The starting design is a 118-residue nanobody directed at a bleomycin resistance protein from Alphaproteobacteria. It has no settled way of sitting on that target: its modelled placement is too uncertain to say which residues meet. All structures here are predicted, and each effect comes from comparing computed interfaces, with nothing measured at the bench.

Target sequence: MPDDVEPEAVAARLTAAHPQLFTTDMTRSCTFFTQQLGFSIGFLHGDPPFYGQVTRDGICLNLRHVDAMPFTGNIRETDHLLSAYVVVSDVEALYAECRARGAGLHQPLTTQPWDTRDFVVRDPDGNLILFASG

Starting binder sequence: QVQLVESGGGLVQPGGSLRLSCAASGFTFDDYIMNWYRQVPGQGLEWVTSISSDGSTNYADSVKGRFTVSRDNPKSTVSLQMNSLKPEDTGVYYCMAVDPYYGHDRHWGQGTQVTVSS

Modelled complex:
Amino acid sequence: MPDDVEPEAVAARLTAAHPQLFTTDMTRSCTFFTQQLGFSIGFLHGDPPFYGQVTRDGICLNLRHVDAMPFTGNIRETDHLLSAYVVVSDVEALYAECRARGAGLHQPLTTQPWDTRDFVVRDPDGNLILFASG
Amino acid sequence: QVQLVESGGGLVQPGGSLRLSCAASGFTFDDYIMNWYRQVPGQGLEWVTSISSDGSTNYADSVKGRFTVSRDNPKSTVSLQMNSLKPEDTGVYYCMAVDPYYGHDRHWGQGTQVTVSS
């Protein structure tokens, strides 16, 4: 069960952001996130589903069905356009897990010039998701 | 105060049936997507089914055809009919409510144990 702790009442604070990813195939997308990235389904909505969510460790990514991806050509690949940037407590451990599960990579685990370590996965719809050390 | 209370768990032999119930209070139940999850020993939390405010349903492949989710909005309850139970269905079953627009406002029950054993 999730841990429910009420915060102290102070000025308004932002408490979460949920990136919204597009997919032309909800089933294929859900299969990728659950089997290759170790996420769970948060919910599915519609029949057939056209909106849903995958979640892991309190991180939520929303999935929205589209008939066609709203991107020209391969611009996400060539310009490295991220759909989400996810901060990870142990990026080396996550990388090893994702490789063992067979996740497709856009970028392998790399130490950047600014000393973060990150890798980028590609989902079946061409969404790029970066996982980085904190 | 939001509350989700599961009931109906128990011990059952393989091939048997159980009906789980989840009573909700403290929020606008009719608007929420209701979910069942299970925590199977040695595995993480696994999504089982969702039922939307309009009654549309979605199921994990492992339970499709054996489990049926339903909701009774006037009574603020969601139910899970589980038929043809297998030892693999053993776990703690949780009810979860989530808003359908942003997927942010989530409420969890305390869980009910289902044990399928010969």

Residues are numbered sequentially along each chain, with no antibody numbering scheme. Each step makes one or two substitutions in the incumbent, the best design up to that point.

## Step 1: I33N and V98F

I33N makes a CDR1 side chain polar, while V98F puts an aromatic ring in CDR3. Neither original residue has a known partner on the target. With the pair, the binder is predicted to grip the target less well. The variant also lacks a reliable placement, and the loss cannot be assigned to either substitution. The starting design stays.

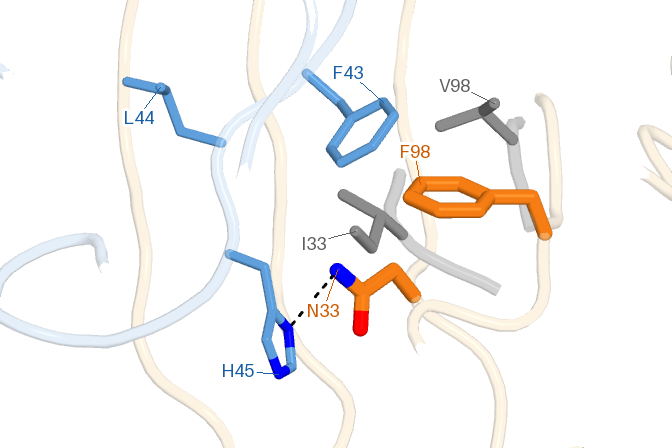
I33N and V98F with target F43, L44 and H45, showing old side chains in gray, new ones in orange and target residues in blue. The close-ups each come from a single predicted structure, whose polar contacts are dashed; a bond that most other predictions lack is treated as absent in the text.

## Step 2: S56Q and Y101R

S56Q lengthens a small polar residue in CDR2, and Y101R trades a CDR3 ring for a positive charge, both at positions with no established contacts. With these in place, the binder underperforms the incumbent in the model. Its position remains uncertain, leaving no structural explanation, and both are dropped.

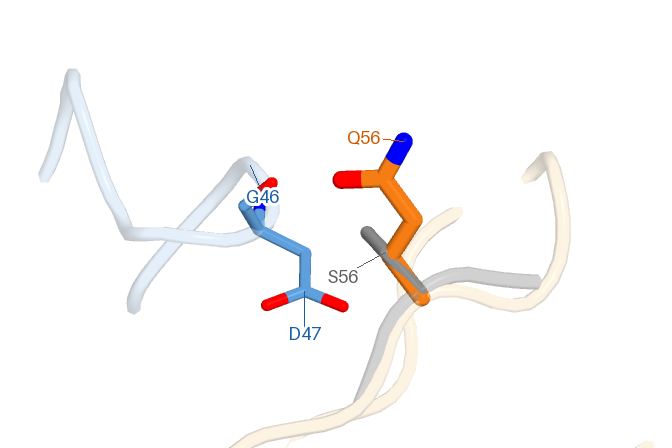
S56Q with target G46 and D47.

## Step 3: I33W

The binder's I33, whose partners are unknown, becomes tryptophan, the largest side chain. Compared with the incumbent, I33W is predicted to reduce affinity. No dependable contacts emerge. The ring may be too bulky for this part of CDR1, though an unsettled model cannot confirm that. I33 is kept.

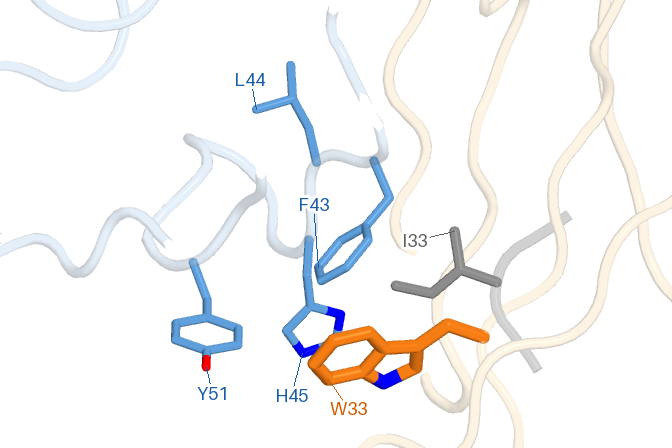
I33W with target F43, L44, H45 and Y51.

## Step 4: V98L

V98L adds a carbon in CDR3 and moves the branch point away from the backbone, at a position with no assignable contact. The variant shows reduced binding in the prediction. It still finds no definite site, so the cause is unclear, and valine stays.

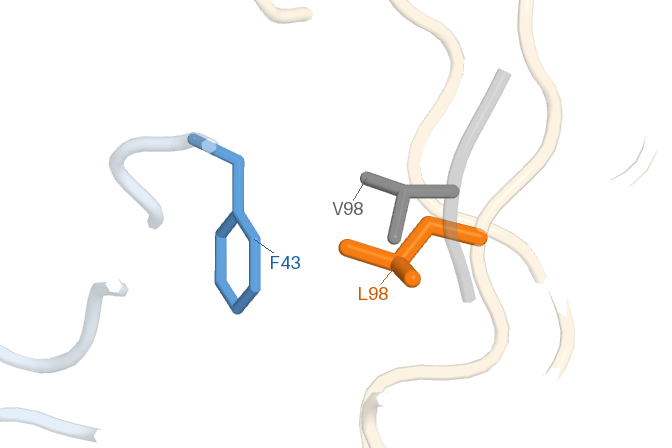
V98L with target F43.

## Step 5: V98Y

The same unplaced valine now becomes tyrosine, an aromatic residue with a hydroxyl tip. With V98Y, the binder is expected to grip the target about as well as before, and its placement stays unresolved. Since tyrosine is tolerated where the smaller leucine is not, size alone seems a poor guide here. The tie leaves the incumbent unchanged.

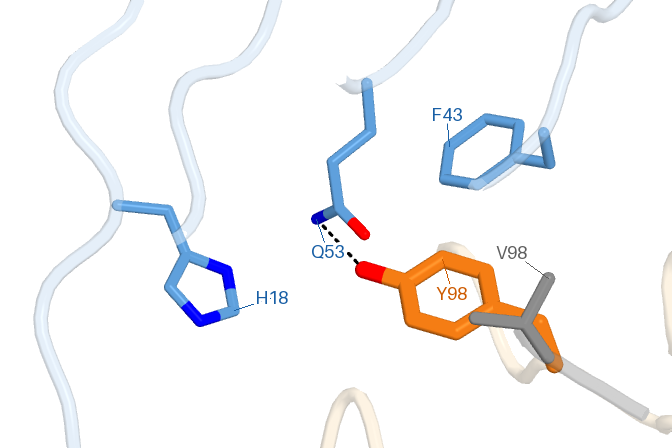
V98Y with target H18, F43 and Q53.

## Step 6: S50V

S50V replaces a hydroxyl-bearing residue at the start of CDR2 with a branched hydrocarbon. What the serine touches cannot be told. With valine in place, the binder falls short of the incumbent in the model, again without a trustworthy position. The hydroxyl or the smaller size of serine may matter, and S50 remains.

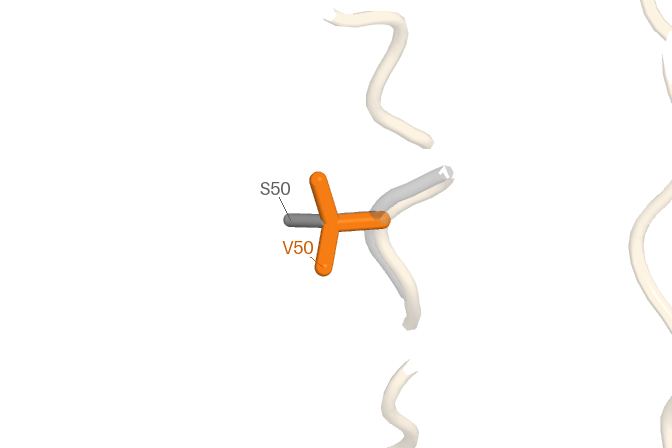
S50V, with the old binder laid onto the new pose and no target residue close enough to draw.

## Step 7: D99G

D99G removes an acidic CDR3 side chain that has no identified partner. Relative to the incumbent, it is predicted to lower affinity. There are no reliable contacts to explain this, although glycine could loosen a loop that needs to hold its shape. The substitution is discarded.

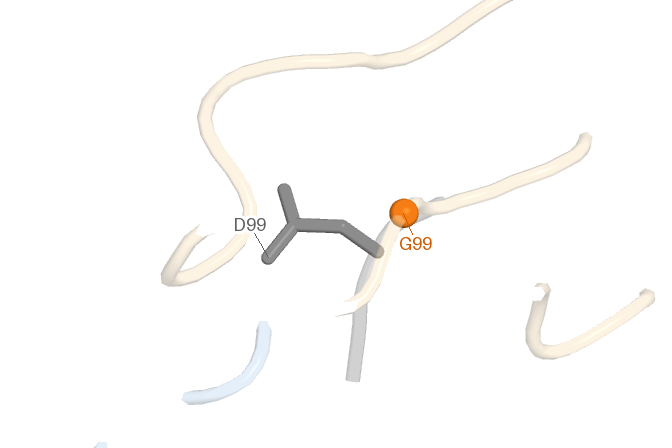
D99G, with the old binder laid onto the new pose and no target residue within drawing range.

## Step 8: N35D and G103N

N35D introduces a negative charge at the end of CDR1, and G103N gives a CDR3 glycine an amide side chain. Neither position has defined contacts. The variant shows weaker computed binding. Its placement is still ambiguous and either change could be responsible, so neither goes forward.

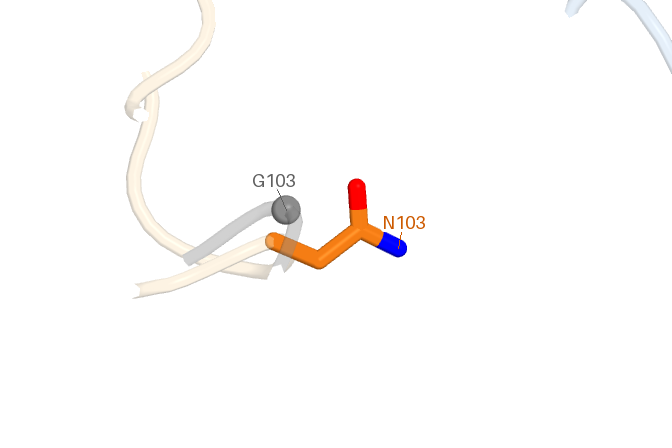
G103N, with the old binder laid onto the new pose and no target residue near enough to show.

## Step 9: S52D

The CDR2 residue S52, also without a known partner, becomes aspartate. With S52D, the binder is predicted to hold the target less firmly. No credible arrangement appears. A charge is costly to bury without a countercharge, which is one possible reason, and serine is retained.

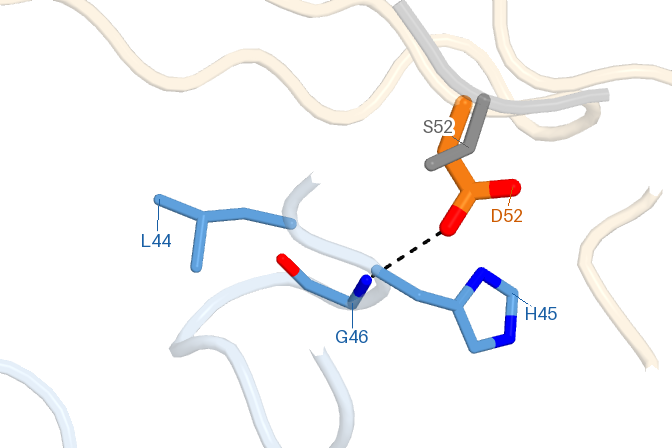
S52D with target L44, H45 and G46.

## Step 10: N58Y

N58Y exchanges a compact CDR2 amide, with no contacts that can be trusted, for a large ring. With it in place, the binder is computed to trail the incumbent. The variant is no more clearly placed, so a clash and a lost polar interaction cannot be told apart. The starting design is still the incumbent.

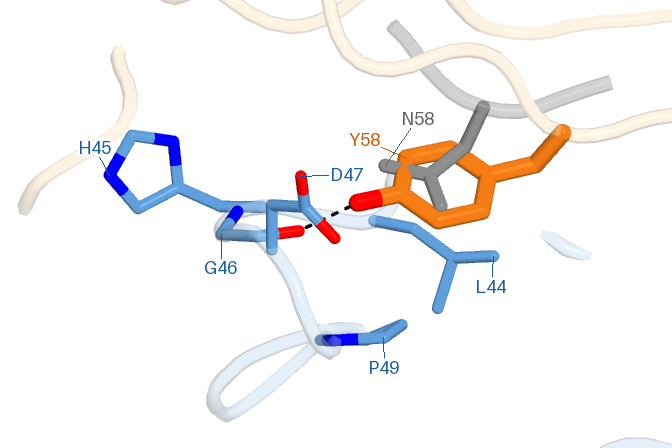
N58Y with target L44, H45, G46, D47 and P49.

## Step 11: Y102H

Y102H puts a smaller, more polar ring into CDR3, where the tyrosine has no assignable partner. Compared with the incumbent, it is predicted to enhance affinity, and the variant takes over.

The binder now has a placement firm enough to read, against the target strand carrying F43, L44 and H45 and the loop that follows. Yet H102 itself makes no consistent contact with the target. Its benefit is presumably indirect, perhaps through the conformation of CDR3.

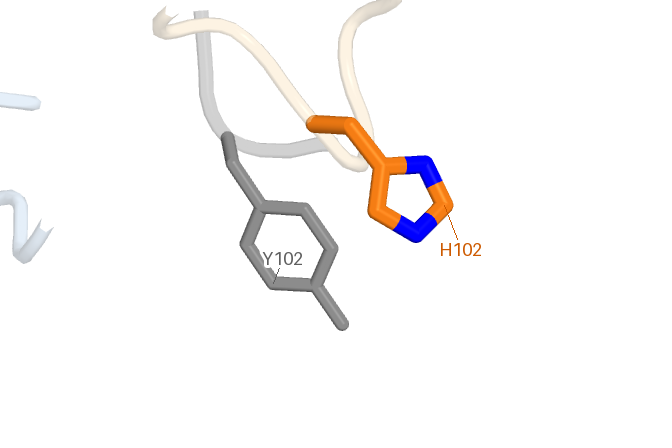
Y102H, with the old binder laid onto the new pose and no target residue close enough to draw.

## Step 12: D54G and R106Y

D54G removes a CDR2 side chain that only grazes target H45. R106Y replaces a CDR3 arginine that hydrogen-bonds to target Q53. The variant shows greatly reduced binding in the prediction, and the defined placement is lost.

Tyrosine cannot readily reproduce the flexible reach and donor groups of arginine, making the bond to Q53 a natural suspect. However, a glycine at 54 could also disturb CDR2, and the two effects are not separated. The Y102H design stays.

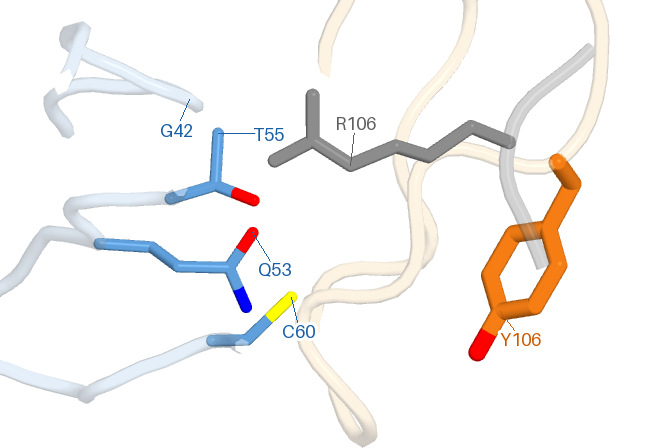
R106Y with target G42, Q53, T55 and C60, the variant laid onto the earlier design's pose.

## Step 13: N58L

N58L substitutes a hydrocarbon of similar size and shape for an amide. In the incumbent, N58 rests against target L44 and P49 and hydrogen-bonds to the backbone of target G46. With leucine, the binder is predicted to grip far more weakly, and it no longer settles in one place.

Leucine might seem suited to those nonpolar neighbours, but it cannot make the hydrogen bond. Together with the loss from N58Y, this suggests that the position needs a compact amide able to satisfy the target backbone. N58 is kept.

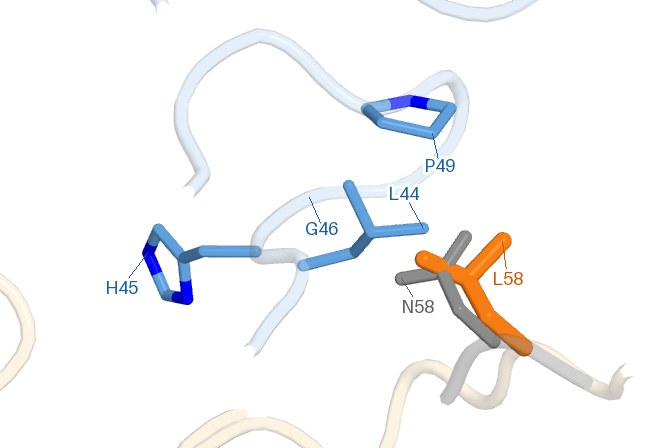
N58L with target L44, H45, G46 and P49.

## Step 14: I33V and S53G

I33V trims a methyl group from the CDR1 residue lying against target F43. S53G removes a CDR2 side chain with no regular target contact. With both in place, the binder outperforms the incumbent in the model and replaces it.

V33 now leans on target H45, while G53 stays out of contact. Nearby, binder Y37 comes against target G42, and binder S50 against target L44. Binder S52 gives up its packing with H45 and takes over a hydrogen bond to the G46 backbone from binder S56. A smaller residue at 33 may let the surfaces seat differently, which would fit the loss with tryptophan. Added flexibility at 53 could do so too, and the credit belongs to the pair.

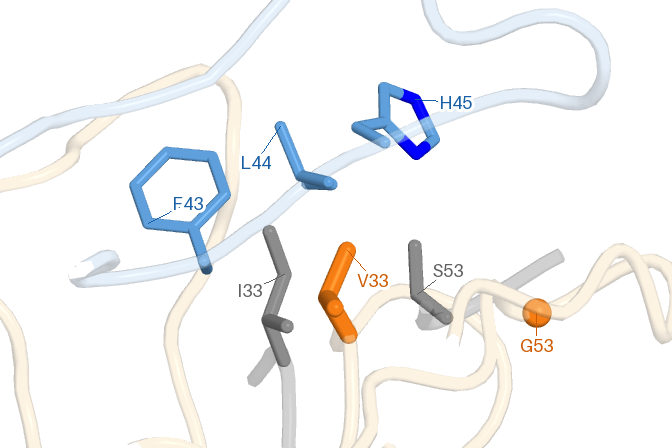
I33V and S53G with target F43, L44 and H45.

## Step 15: G103T

G103T adds a short, branched side chain with a hydroxyl to CDR3, where the glycine only brushes target H18. Against the incumbent, it is predicted to raise affinity, and it is carried forward.

T103 hydrogen-bonds to target H18 and N62 and sits against target F43, which binder V33 now reaches as well. Threonine appears to suit this mixed patch, offering a hydroxyl to the polar residues and carbon surface to the ring. Polarity alone may not suffice, since asparagine here accompanied a loss, albeit with N35D and in the starting design.

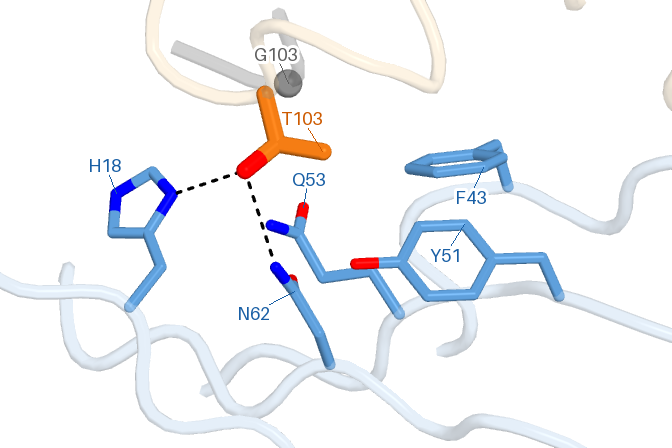
G103T with target H18, F43, Y51, Q53 and N62.

## Step 16: Y101F and T103Y

Y101F takes the hydroxyl off a CDR3 ring that lightly contacts target H45 and F50. T103Y puts a large ring in place of the threonine engaging target H18, N62 and F43. The variant shows much poorer modelled binding and has no reliable placement.

Tyrosine retains a hydroxyl but carries it much farther from the backbone, so it probably cannot serve the same partners and may crowd them. A contribution from Y101F cannot be excluded. Both substitutions are dropped.

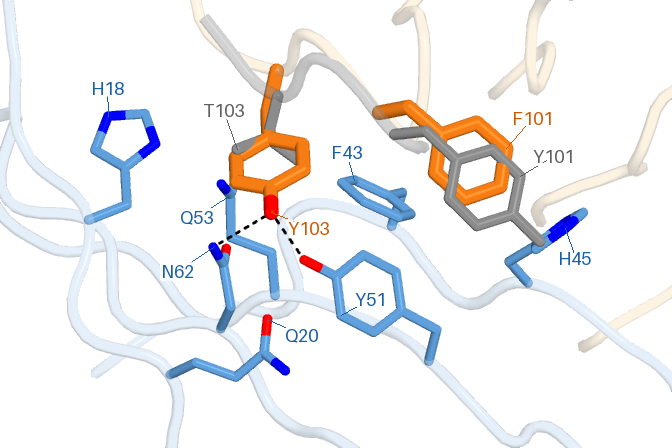
T103Y and Y101F with target H18, Q20, F43, H45, Y51, Q53 and N62.

## Step 17: T103L

T103L alone replaces the threonine, which bonds to target H18 and N62 and touches F43, with a larger, wholly nonpolar residue. With it, the binder is expected to grip the target far less well.

L103 keeps the contact with F43 and reaches target Y51, but the hydrogen bonds are gone. The added hydrophobic contact apparently does not compensate. Across the residues tried at 103, the best reading is that the site favors a short side chain with a hydroxyl close to the backbone. T103 stays.

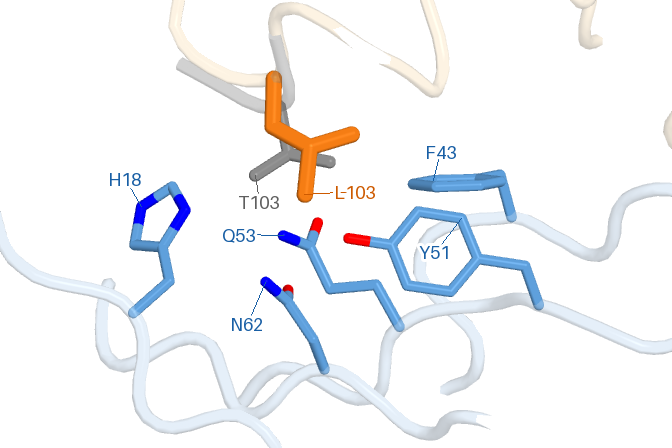
T103L with target H18, F43, Y51, Q53 and N62.

## Step 18: D99R

D99R reverses the charge of a CDR3 residue that has no persistent contact with the target. With arginine in place, the binder is predicted to surpass the incumbent, and the substitution is adopted.

R99 makes no steady contact either. Elsewhere, binder Y101 comes to rest against target Y51, binder P100 leaves target F43, and binder Y37 loses a hydrogen bond to the backbone of target I41. These shifts do not clearly explain the gain. Arginine may reshape CDR3 or alter longer-range electrostatics. Simply removing the acid seems insufficient, since D99G was unfavorable, though in the starting design.

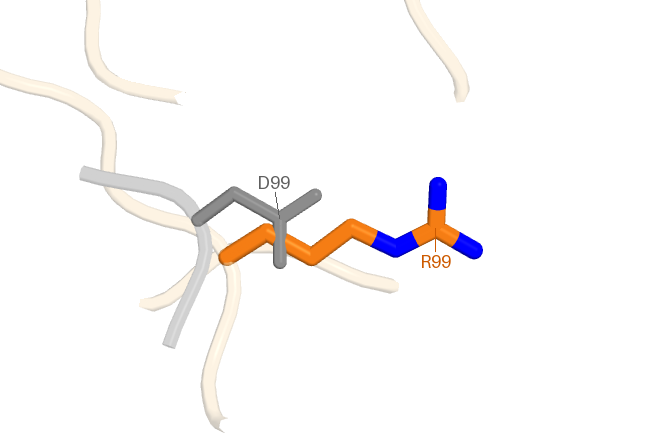
D99R, with no target residue close enough to draw.

## What the target wants

The best design carries I33V, S53G, D99R, Y102H and G103T. It is predicted to bind far better than the start, although confidence in its interface is only moderate.

Final binder sequence: QVQLVESGGGLVQPGGSLRLSCAASGFTFDDYVMNWYRQVPGQGLEWVTSISGDGSTNYADSVKGRFTVSRDNPKSTVSLQMNSLKPEDTGVYYCMAVRPYHTHDRHWGQGTQVTVSS

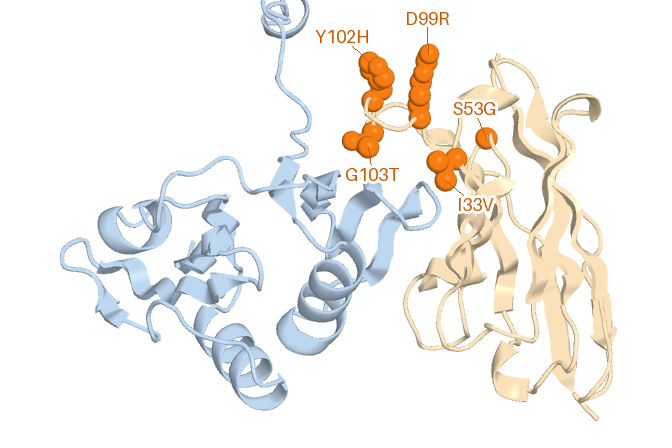
The whole final complex, with the target in pale blue, the binder in pale orange and side chains that differ from the start as orange spheres.

The predictions favor a binder that covers the target strand from I41 to H45 with nonpolar surface. Binder V33 lies against F43 and H45, V98 against F43, P100 against H45 and Y101 against neighbouring Y51. The framework takes part too, with W47 on target I41 and L44, and Y37 touching G42 and bonding to its backbone, though neither was varied. A modest hydrophobic residue looks suitable at 33, and enlarging 98 brings no gain.

Along the target backbone, the models favor small, neutral hydrogen-bonding residues in CDR2. Binder S50 bonds to the backbone of L44, S52 to H45 and the G46 backbone, and N58 to the G46 backbone while resting on L44. Binder S56 lies against target G46 and D47. Valine at 50, aspartate at 52, and leucine or tyrosine at 58 are all disfavored.

In CDR3, the clearest preference is for threonine at 103, linking target H18 and N62 while touching F43. R106, bonded to target Q53, is worth preserving, although it was never changed alone. H102 and R99 are favored without steady contacts, so loop positions outside the interface also deserve attention. Above all, the predictions argue against trading the short polar side chains at 58 and 103 for hydrophobic or bulky ones, even where the target's nearby nonpolar residues seem to invite it.